Engineer: On this cupin type-1 domain-containing protein from Nitrososphaerota, the site mixes charged lysines with greasy isoleucines, spread over strands and loops. How does a nanobody satisfy both kinds of chemistry?

The target is: MDFLDNLKKTNILSSPVKKVKKNYFTGPIKIQEISTITRPNEHDMYHVKFLKSSRTKLHYHSGAQLLIVTKGTGSLILYKKKDHTASKFQIKITKTINLKNGDVSYIPAKTLHTHGAVKNEKIFSHIAINFYPNKNNAVKTVWFESDLKSNLFHKIS

The starting nanobody is: QVQLQESGGGLVQPGGSLRLSCAASGFTSSNGVMGWFRQAPGKEREFVAASLLIVVMANYADSVKGRFTISTDNAKNTVYLQMNSLNSGDTAVYYCAASNPEDVILSDPSSYQYWGQGTQVTVSS

In silico complex, binder last:
Amino acid sequence: MDFLDNLKKTNILSSPVKKVKKNYFTGPIKIQEISTITRPNEHDMYHVKFLKSSRTKLHYHSGAQLLIVTKGTGSLILYKKKDHTASKFQIKITKTINLKNGDVSYIPAKTLHTHGAVKNEKIFSHIAINFYPNKNNAVKTVWFESDLKSNLFHKIS
Amino acid sequence: QVQLQESGGGLVQPGGSLRLSCAASGFTSSNGVMGWFRQAPGKEREFVAASLLIVVMANYADSVKGRFTISTDNAKNTVYLQMNSLNSGDTAVYYCAASNPEDVILSDPSSYQYWGQGTQVTVSS
């Protein structure tokens, strides 16, 4: 039997919602699984909704990422580490990119960034396509936050 | 021509509160950064708080976390500093600063292109 007879599709508006670890975000978000249904070999794919001006915390992915805006207004902010001689570091803003409905943005692998809704935006949504860094390794994401007592960033466990 | 005007300084008792405002004219960068620095007599200017204008993202000096809150009103091109639980160590001239966002470290005064003339905050014992 030809496996192409069983090609799978899903709708980005109605795909199943996954549980979200809240400590990676500044507020409420919804993530819908896409690639768990279409089952590609090359990427993970999600439809992400940022509610109430929410954003990601600081992070990077082991592979490249595409963001495809489906609703609302957001911002992608790129950073570099400063004074990174220990497990803690400062960040320098290197670029700010406005995102609006229909925009596509490519984020290279291991690029330190945040993204999400602009201030006062009720809903900002996008497709995320996270490419595998190679065929044998899933995407790895490393998250950071500043501690309560300093402006220095450290990994979230 | 960019101008920053601070207001809201004054004399307050320990444990009291003040709200500083900084109105920016000629600074219309929607992606910009605004922040607050302070300088006590005989001391170096030090970071207090800073925020991006277009997104909810703020940084605070360790000495003010939990007591001070920075906020922005983009319609008014204004940044605010709500200062609660004030103590004598908070006595200083408070300066508003602004910059375009590229090459900015939020806590670094050398990152900022524009500065206000300052407003005095005095916490009397």
């Amino acid at each position: 039997m030809d496996f192409l007879d069983n090609l799978k599709k899903t709708n980005i508006l109605s795909s199943p919602v996954k549980k979200v670890k809240k400590n990676y975000f500044t507020g409420p978000i919804k993530i819908q699984e896409i690639s768990t249904i279409t089952r590609p070999n090359e990427h993970d794919m999600y439809h992400v909704k940022f509610l109430k001006s929410s954003r990601t915390k600081l992070h990077y992915h082991s592979g490249a990422q595409l963001l495809i805006v489906t609703k609302g207004t957001g911002s992608l902010i790129l950073y570099k580490k400063k004074d990174h001689t220990a497990s803690k570091f400062q960040i320098k803003i290197t670029k700010t990119i406005n995102l609006k409905n229909g925009d596509v943005s490519y984020i290279p692998a291991k690029t330190l960034h945040t993204h999400g809704a602009v201030k006062n935006e009720k809903i900002f949504s996008h497709i995320a396509i996270n490419f595998y860094p190679n065929k044998n390794n899933a995407v790895k994401t490393v998250w950071f936050e500043s501690d309560l007592k300093s402006n220095l960033f450290h990994k979230i466990s | 021509q960019v101008q920053l005007q601070e207001s809201g300084g004054g004399l307050v008792q320990p444990g009291g509160s003040l709200r500083l405002s900084c109105a920016a004219s000629g600074f219309t960068s929607s992606n910009g950064v605004m922040g607050w620095f302070r300088q006590a007599p005989g001391k170096e200017r030090e970071f207090v708080a800073a925020s991006l204008l277009i997104v909810v993202m703020a940084n605070y000096a360790d000495s003010v976390k939990g007591r001070f809150t920075i906020s922005t009103d983009n319609a008014k091109n204004t940044v605010y500093l709500q200062m609660n639980s004030l103590n004598s160590g908070d006595t200083a001239v408070y300066y508003c600063a602004a910059s375009n966002p590229e090459d900015v470290i939020l806590s670094d005064p050398s990152s900022y292109q524009y500065w206000g003339q300052g407003t005095q905050v005095t916490v009397s014992s």

Analyst: We can follow that through mutations, comparing each trial with the baseline, the best design so far. All structures and outcomes here are computed predictions, and real binding may differ. Numbering runs sequentially along each chain, with no antibody scheme.

Engineer: What does V55K do in the binder's CDR2?

Analyst: Predicted affinity falls sharply. V55 rests against the target's R55, whereas the lysine variant has no reliable placement. A longer, positive side chain probably fits poorly beside that arginine.

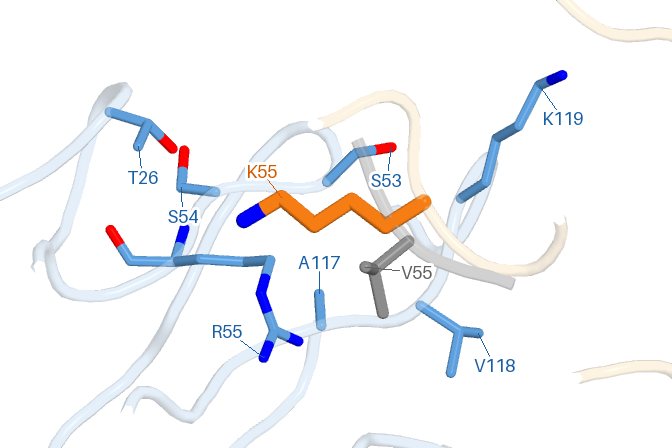
V55K overlaid on the baseline pose near target R55, with the old side chain gray, the new one orange and target residues blue. Only one of the repeated predictions is pictured each time, with dashes for its possible hydrogen bonds; only those that persist from model to model count as bonds in the text.

Engineer: And I105D, in CDR3?

Analyst: It is a poorer predicted binder. Isoleucine lies against target K82 and K92. Aspartate forms a salt bridge with K82 but gives up K92. Lysines have long hydrocarbon stems, and covering them may be worth more than an exposed charge pair.

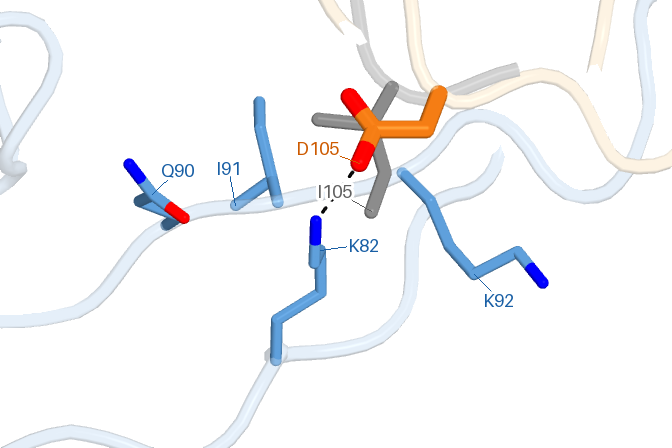
I105D with target K82, Q90, I91 and K92.

Engineer: What about I105L?

Analyst: That is expected to reduce affinity. Leucine meets target Q90 in place of the two lysines, though binder D103 picks up K92. Since these side chains are isomers, the position of the branch seems to matter.

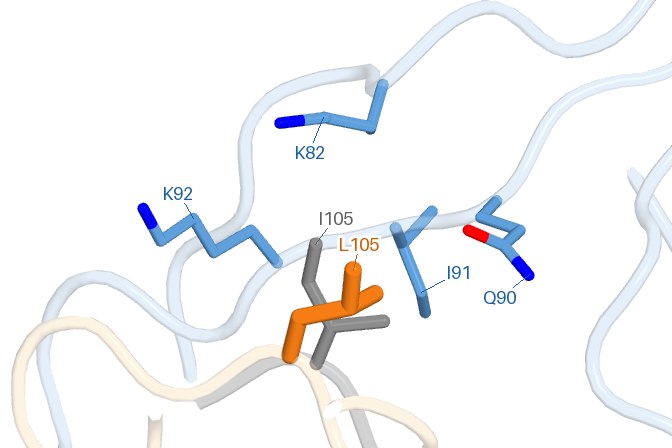
I105L with target K82, Q90 and K92.

Engineer: How does P101S fare, also in CDR3?

Analyst: Predicted binding is greatly reduced. Proline sits against target T96, and with serine the complex cannot be placed with confidence. That leaves no dependable new contacts to explain the loss.

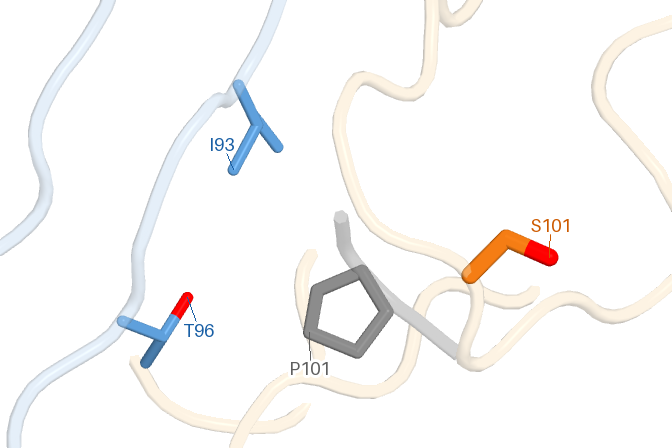
P101S overlaid on the baseline pose near target I93 and T96.

Engineer: Back in CDR2, what happens with V55A?

Analyst: It is a much poorer predicted binder. Alanine still reaches target R55, and binder D103 gains contact with K92, so no lost partner accounts for it. A lone methyl group may leave valine's space underfilled.

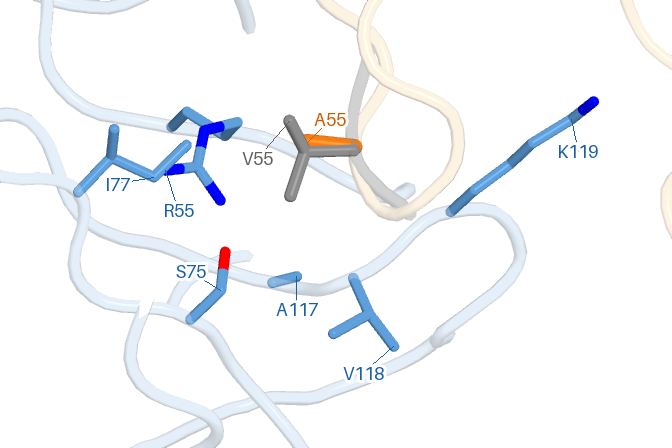
V55A with target R55, I77 and V118.

Engineer: How does I105Y compare?

Analyst: Predicted affinity falls. Tyrosine keeps target K82 and K92 and adds I91, while binder D103 forms a salt bridge with K92. Those gains don't explain the drop, but all three replacements suggest a preference for isoleucine's shape.

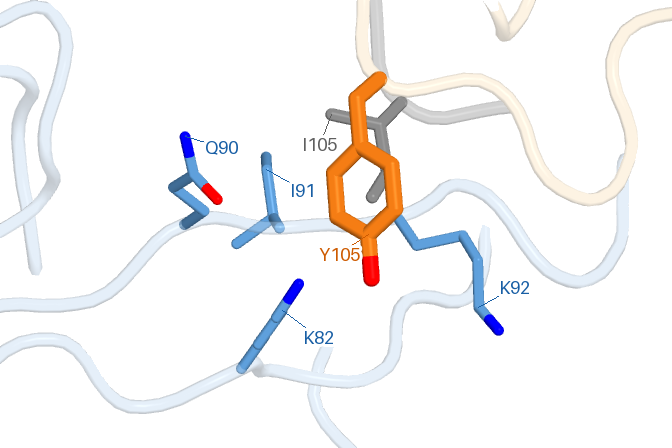
I105Y with target K82, I91 and K92.

Engineer: And P101R?

Analyst: Predicted binding is essentially unchanged, and the baseline stays. Arginine loses proline's contact with target T96 and finds no lasting partner, while binder D62 gains target S150 and binder L106 gains I93. Proline is evidently replaceable, though why arginine is tolerated and serine is not remains unclear.

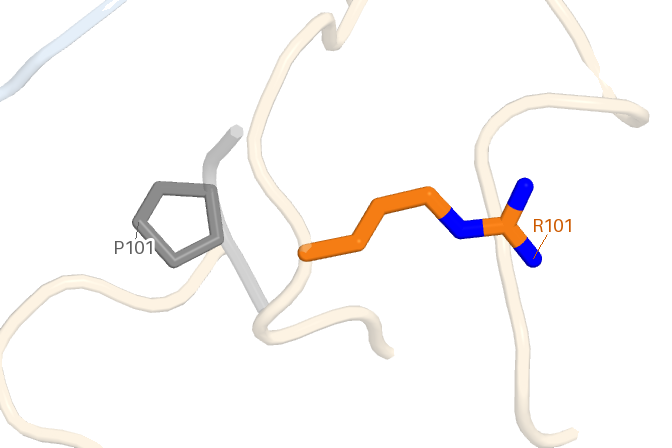
P101R, with the old binder overlaid on the new pose and no target residue near enough to draw.

Engineer: What does M57F do in CDR2?

Analyst: Predicted affinity holds about level, so methionine stays. The side chain switches from target Y79 to F153, and binder K65 loses its hydrogen bond to the target's L148 backbone. Trading one aromatic neighbour for another appears to bring no net benefit.

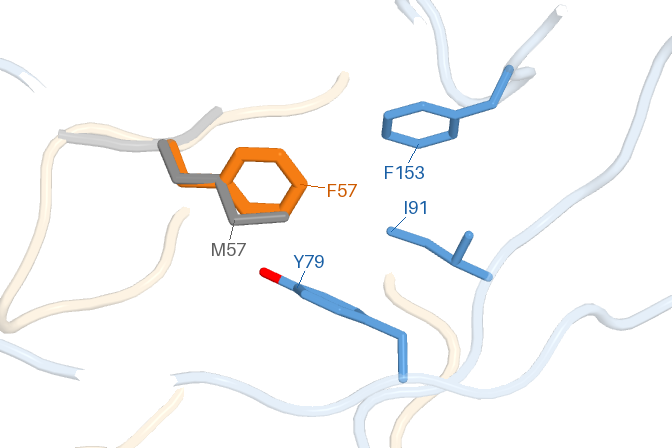
M57F with target Y79, I91 and F153.

Engineer: What about D103P, in CDR3?

Analyst: It is expected to reduce affinity substantially. D103 makes a backbone-to-backbone hydrogen bond with target I93, and the proline variant yields no trustworthy pose. Proline lacks an amide hydrogen and restricts the backbone, either of which could upset strand pairing.

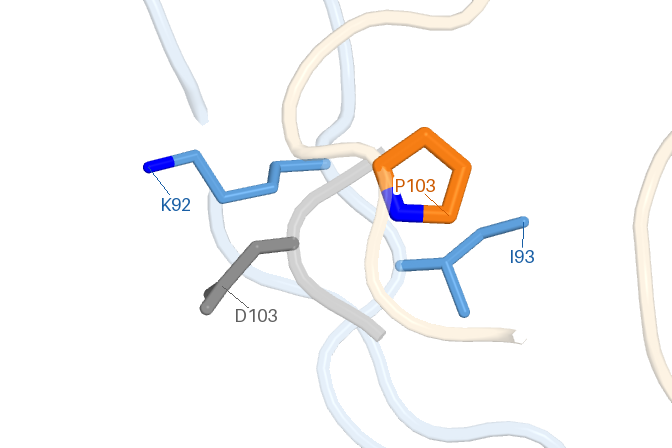
D103P overlaid on the baseline pose near target K92 and I93.

Engineer: And D103V?

Analyst: Predicted binding is again greatly reduced, with no dependable placement. Valine has an amide hydrogen, so its absence cannot explain both results. Aspartate may support the loop shape that pairs with target I93, or its charge may suit neighbouring K92.

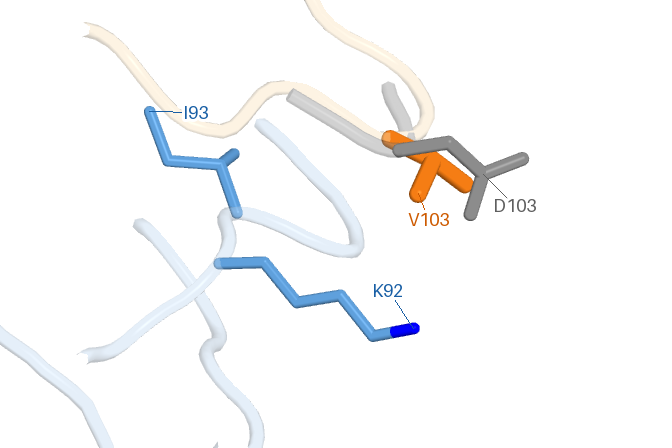
D103V with target K92 and I93.

Engineer: Further along CDR3, how does S107D fare?

Analyst: Predicted affinity drops steeply. Serine only grazes target Q90 and N151. With aspartate the binder adopts a different pose, and the new side chain just brushes K92. Such faint contacts don't explain the shift, but an added negative charge is not automatically welcome near lysines.

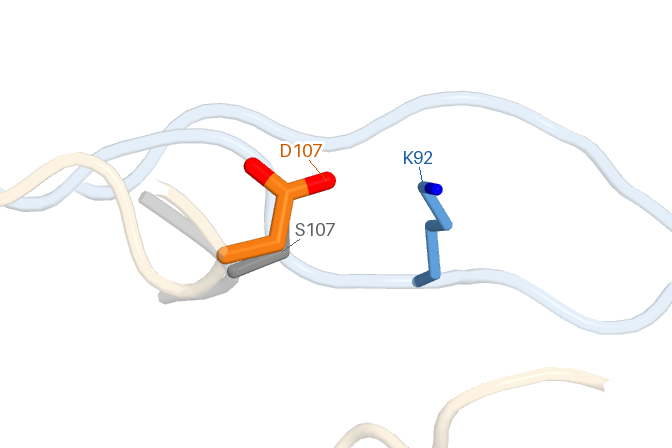
S107D near target K92, with the old binder overlaid on the new pose.

Engineer: What happens with V56G, in CDR2?

Analyst: It is a poorer predicted binder. Valine leans on target K119, which glycine hardly reaches. Binder L52 and V55 gain target I77, but M57 loses Y79. Removing the side chain probably uncovers the lysine's stem and loosens the loop.

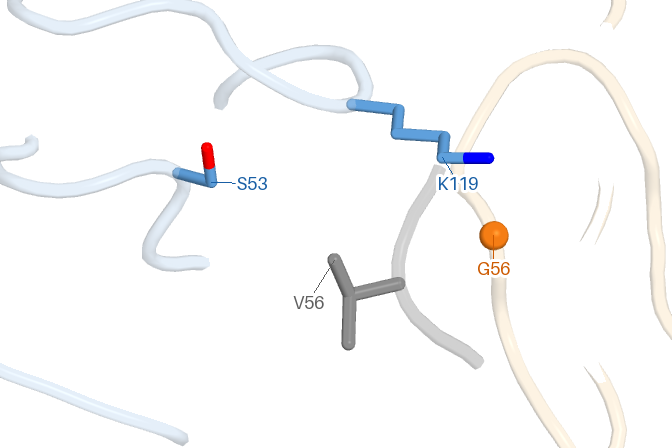
V56G with target S53 and K119.

Engineer: What about I54N/L106I, changing CDR2 and CDR3 together?

Analyst: Predicted binding is improved, and this becomes the baseline. N54 keeps isoleucine's contact with target V118 and its backbone hydrogen bond to K119. L106 only skimmed target I93, and I106 has no consistent partner. Binder I105 gains target Q90, while M57 loses Y79. These contacts don't explain the improvement, and neither mutation can be credited alone.

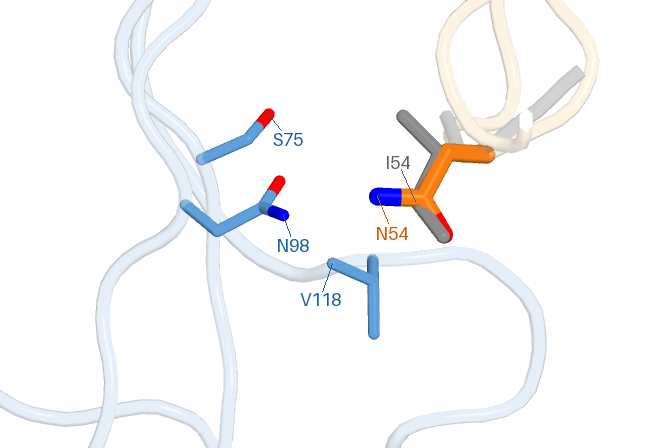
I54N with target S75, N98 and V118.

Engineer: On that baseline, what does N59L do in CDR2?

Analyst: Predicted affinity rises, so the leucine is carried forward. Asparagine made only glancing contact with target S146 and N151, whereas leucine settles against N151 and F153. A nonpolar side chain plausibly suits that aromatic ring better. In CDR3, D103 also gains a salt bridge with target K92, and I106 a backbone hydrogen bond with I91.

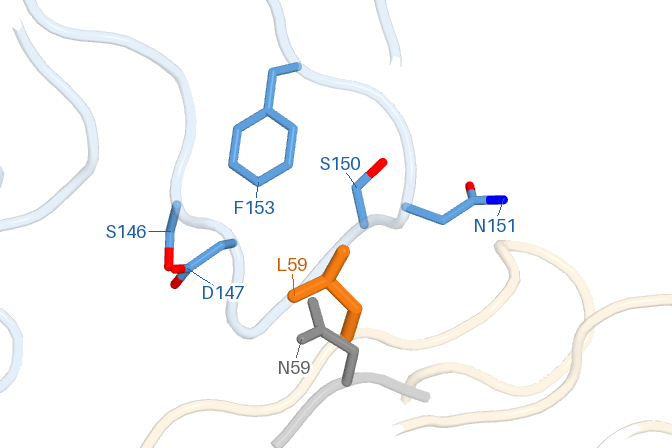
N59L with target S146, N151 and F153.

Engineer: And V104L, in CDR3?

Analyst: It is a better predicted binder and becomes the baseline. Both residues hydrogen-bond to target I93 through the backbone. Binder L59 gains contact with target I91, while I106 loses its backbone bond there. The new side chain has no clear target partner, so the benefit may come indirectly, through loop shape.

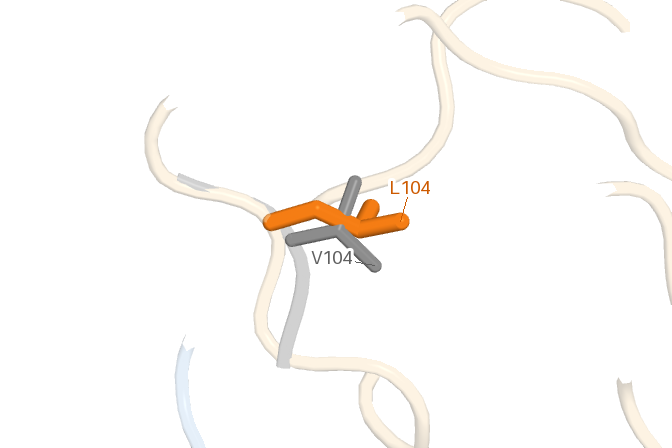
V104L, with no target residue near enough to draw.

Engineer: How does V55L compare?

Analyst: Predicted binding is strongly reduced. Leucine keeps target R55 and adds V118, but binder L53 loses its backbone hydrogen bond to K119. Extra bulk may displace the loop. With lysine and alanine also disfavoured, this spot seems to need valine's size and shape.

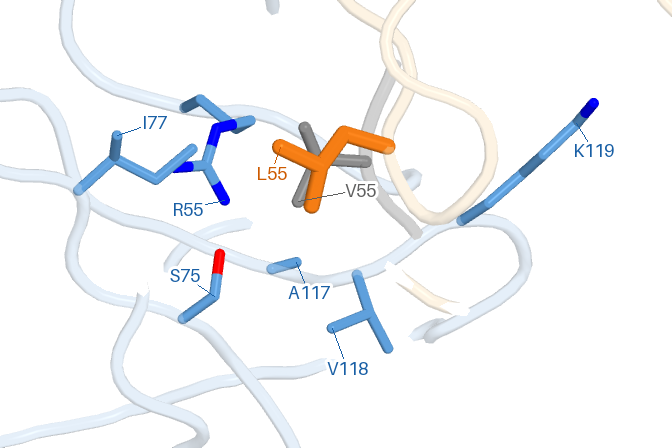
V55L with target R55, V118 and K119.

Engineer: What about S51P/L59H, both in CDR2?

Analyst: The pair is expected to reduce affinity greatly. S51 lightly touched target K119, and proline has no stable contact. H59 keeps target F153 and hydrogen-bonds to the S150 backbone, but gives up leucine's I91 and N151 contacts. Binder L53 and Y60 lose backbone bonds to target K119 and K149 respectively, and M57 loses a Y79 contact present in this baseline. Either mutation could be responsible.

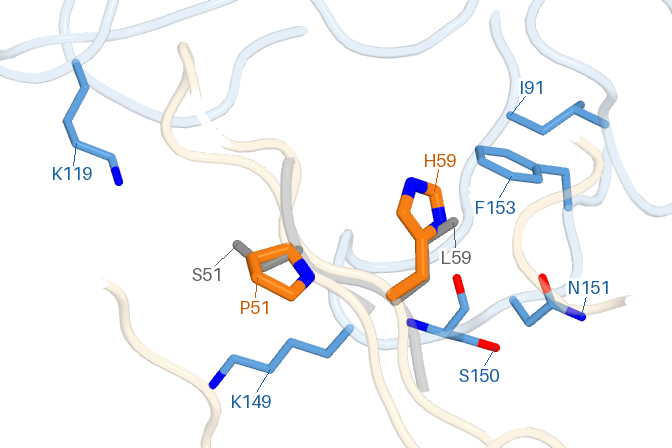
S51P/L59H with target I91, K119, S150 and F153.

Engineer: And I106S, in CDR3?

Analyst: It is a far poorer predicted binder. In this baseline I106 nestles against target I91 and I93, while the serine variant has no credible pose. A small polar group probably cannot cover those two hydrophobic side chains.

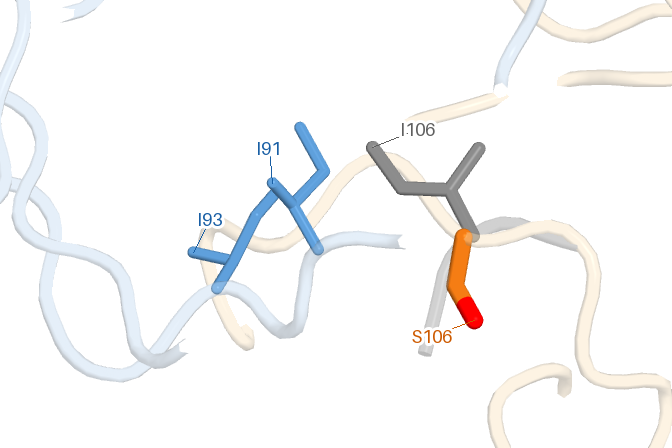
I106S overlaid on the baseline pose near target I91 and I93.

Engineer: Which design comes out best overall?

Analyst: The one carrying I54N/N59L/V104L/L106I. It is a much better predicted binder than the start, and its interface is modelled with confidence.

Its sequence is: QVQLQESGGGLVQPGGSLRLSCAASGFTSSNGVMGWFRQAPGKEREFVAASLLNVVMALYADSVKGRFTISTDNAKNTVYLQMNSLNSGDTAVYYCAASNPEDLIISDPSSYQYWGQGTQVTVSS

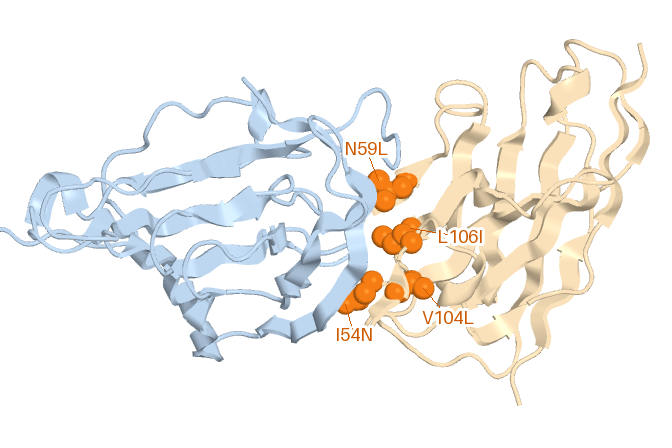
The final complex, with the target pale blue, the binder pale orange and side chains that differ from the start as orange spheres.

Engineer: So what does this target want from a binder?

Analyst: The predictions favor backbone pairing supported by closely fitted nonpolar side chains. Binder residues 103 and 104 hydrogen-bond to the backbone of target I93, residues 53 and 54 bond to K119, and framework Y60 pairs with K149 and N151.

Around those bonds, they favor valine at binder position 55 against target R55, valine at 56 against K119, and leucine at 59 against I91, N151 and F153. In CDR3, they favor aspartate at 103 beside target K92, leucine at 104, isoleucine at 105 across K82 and K92, and a branched hydrophobe at 106 over I91 and I93. There is some latitude at 57, which accepts methionine or phenylalanine, and at 101, which accepts proline or arginine but not serine.

They disfavor resizing 55, replacing D103 with proline or valine, stripping the hydrophobic side chains from 56 or 106, and putting aspartate at 105 or 107. On this lysine-rich surface, an extra contact or salt bridge does not by itself mean better predicted binding.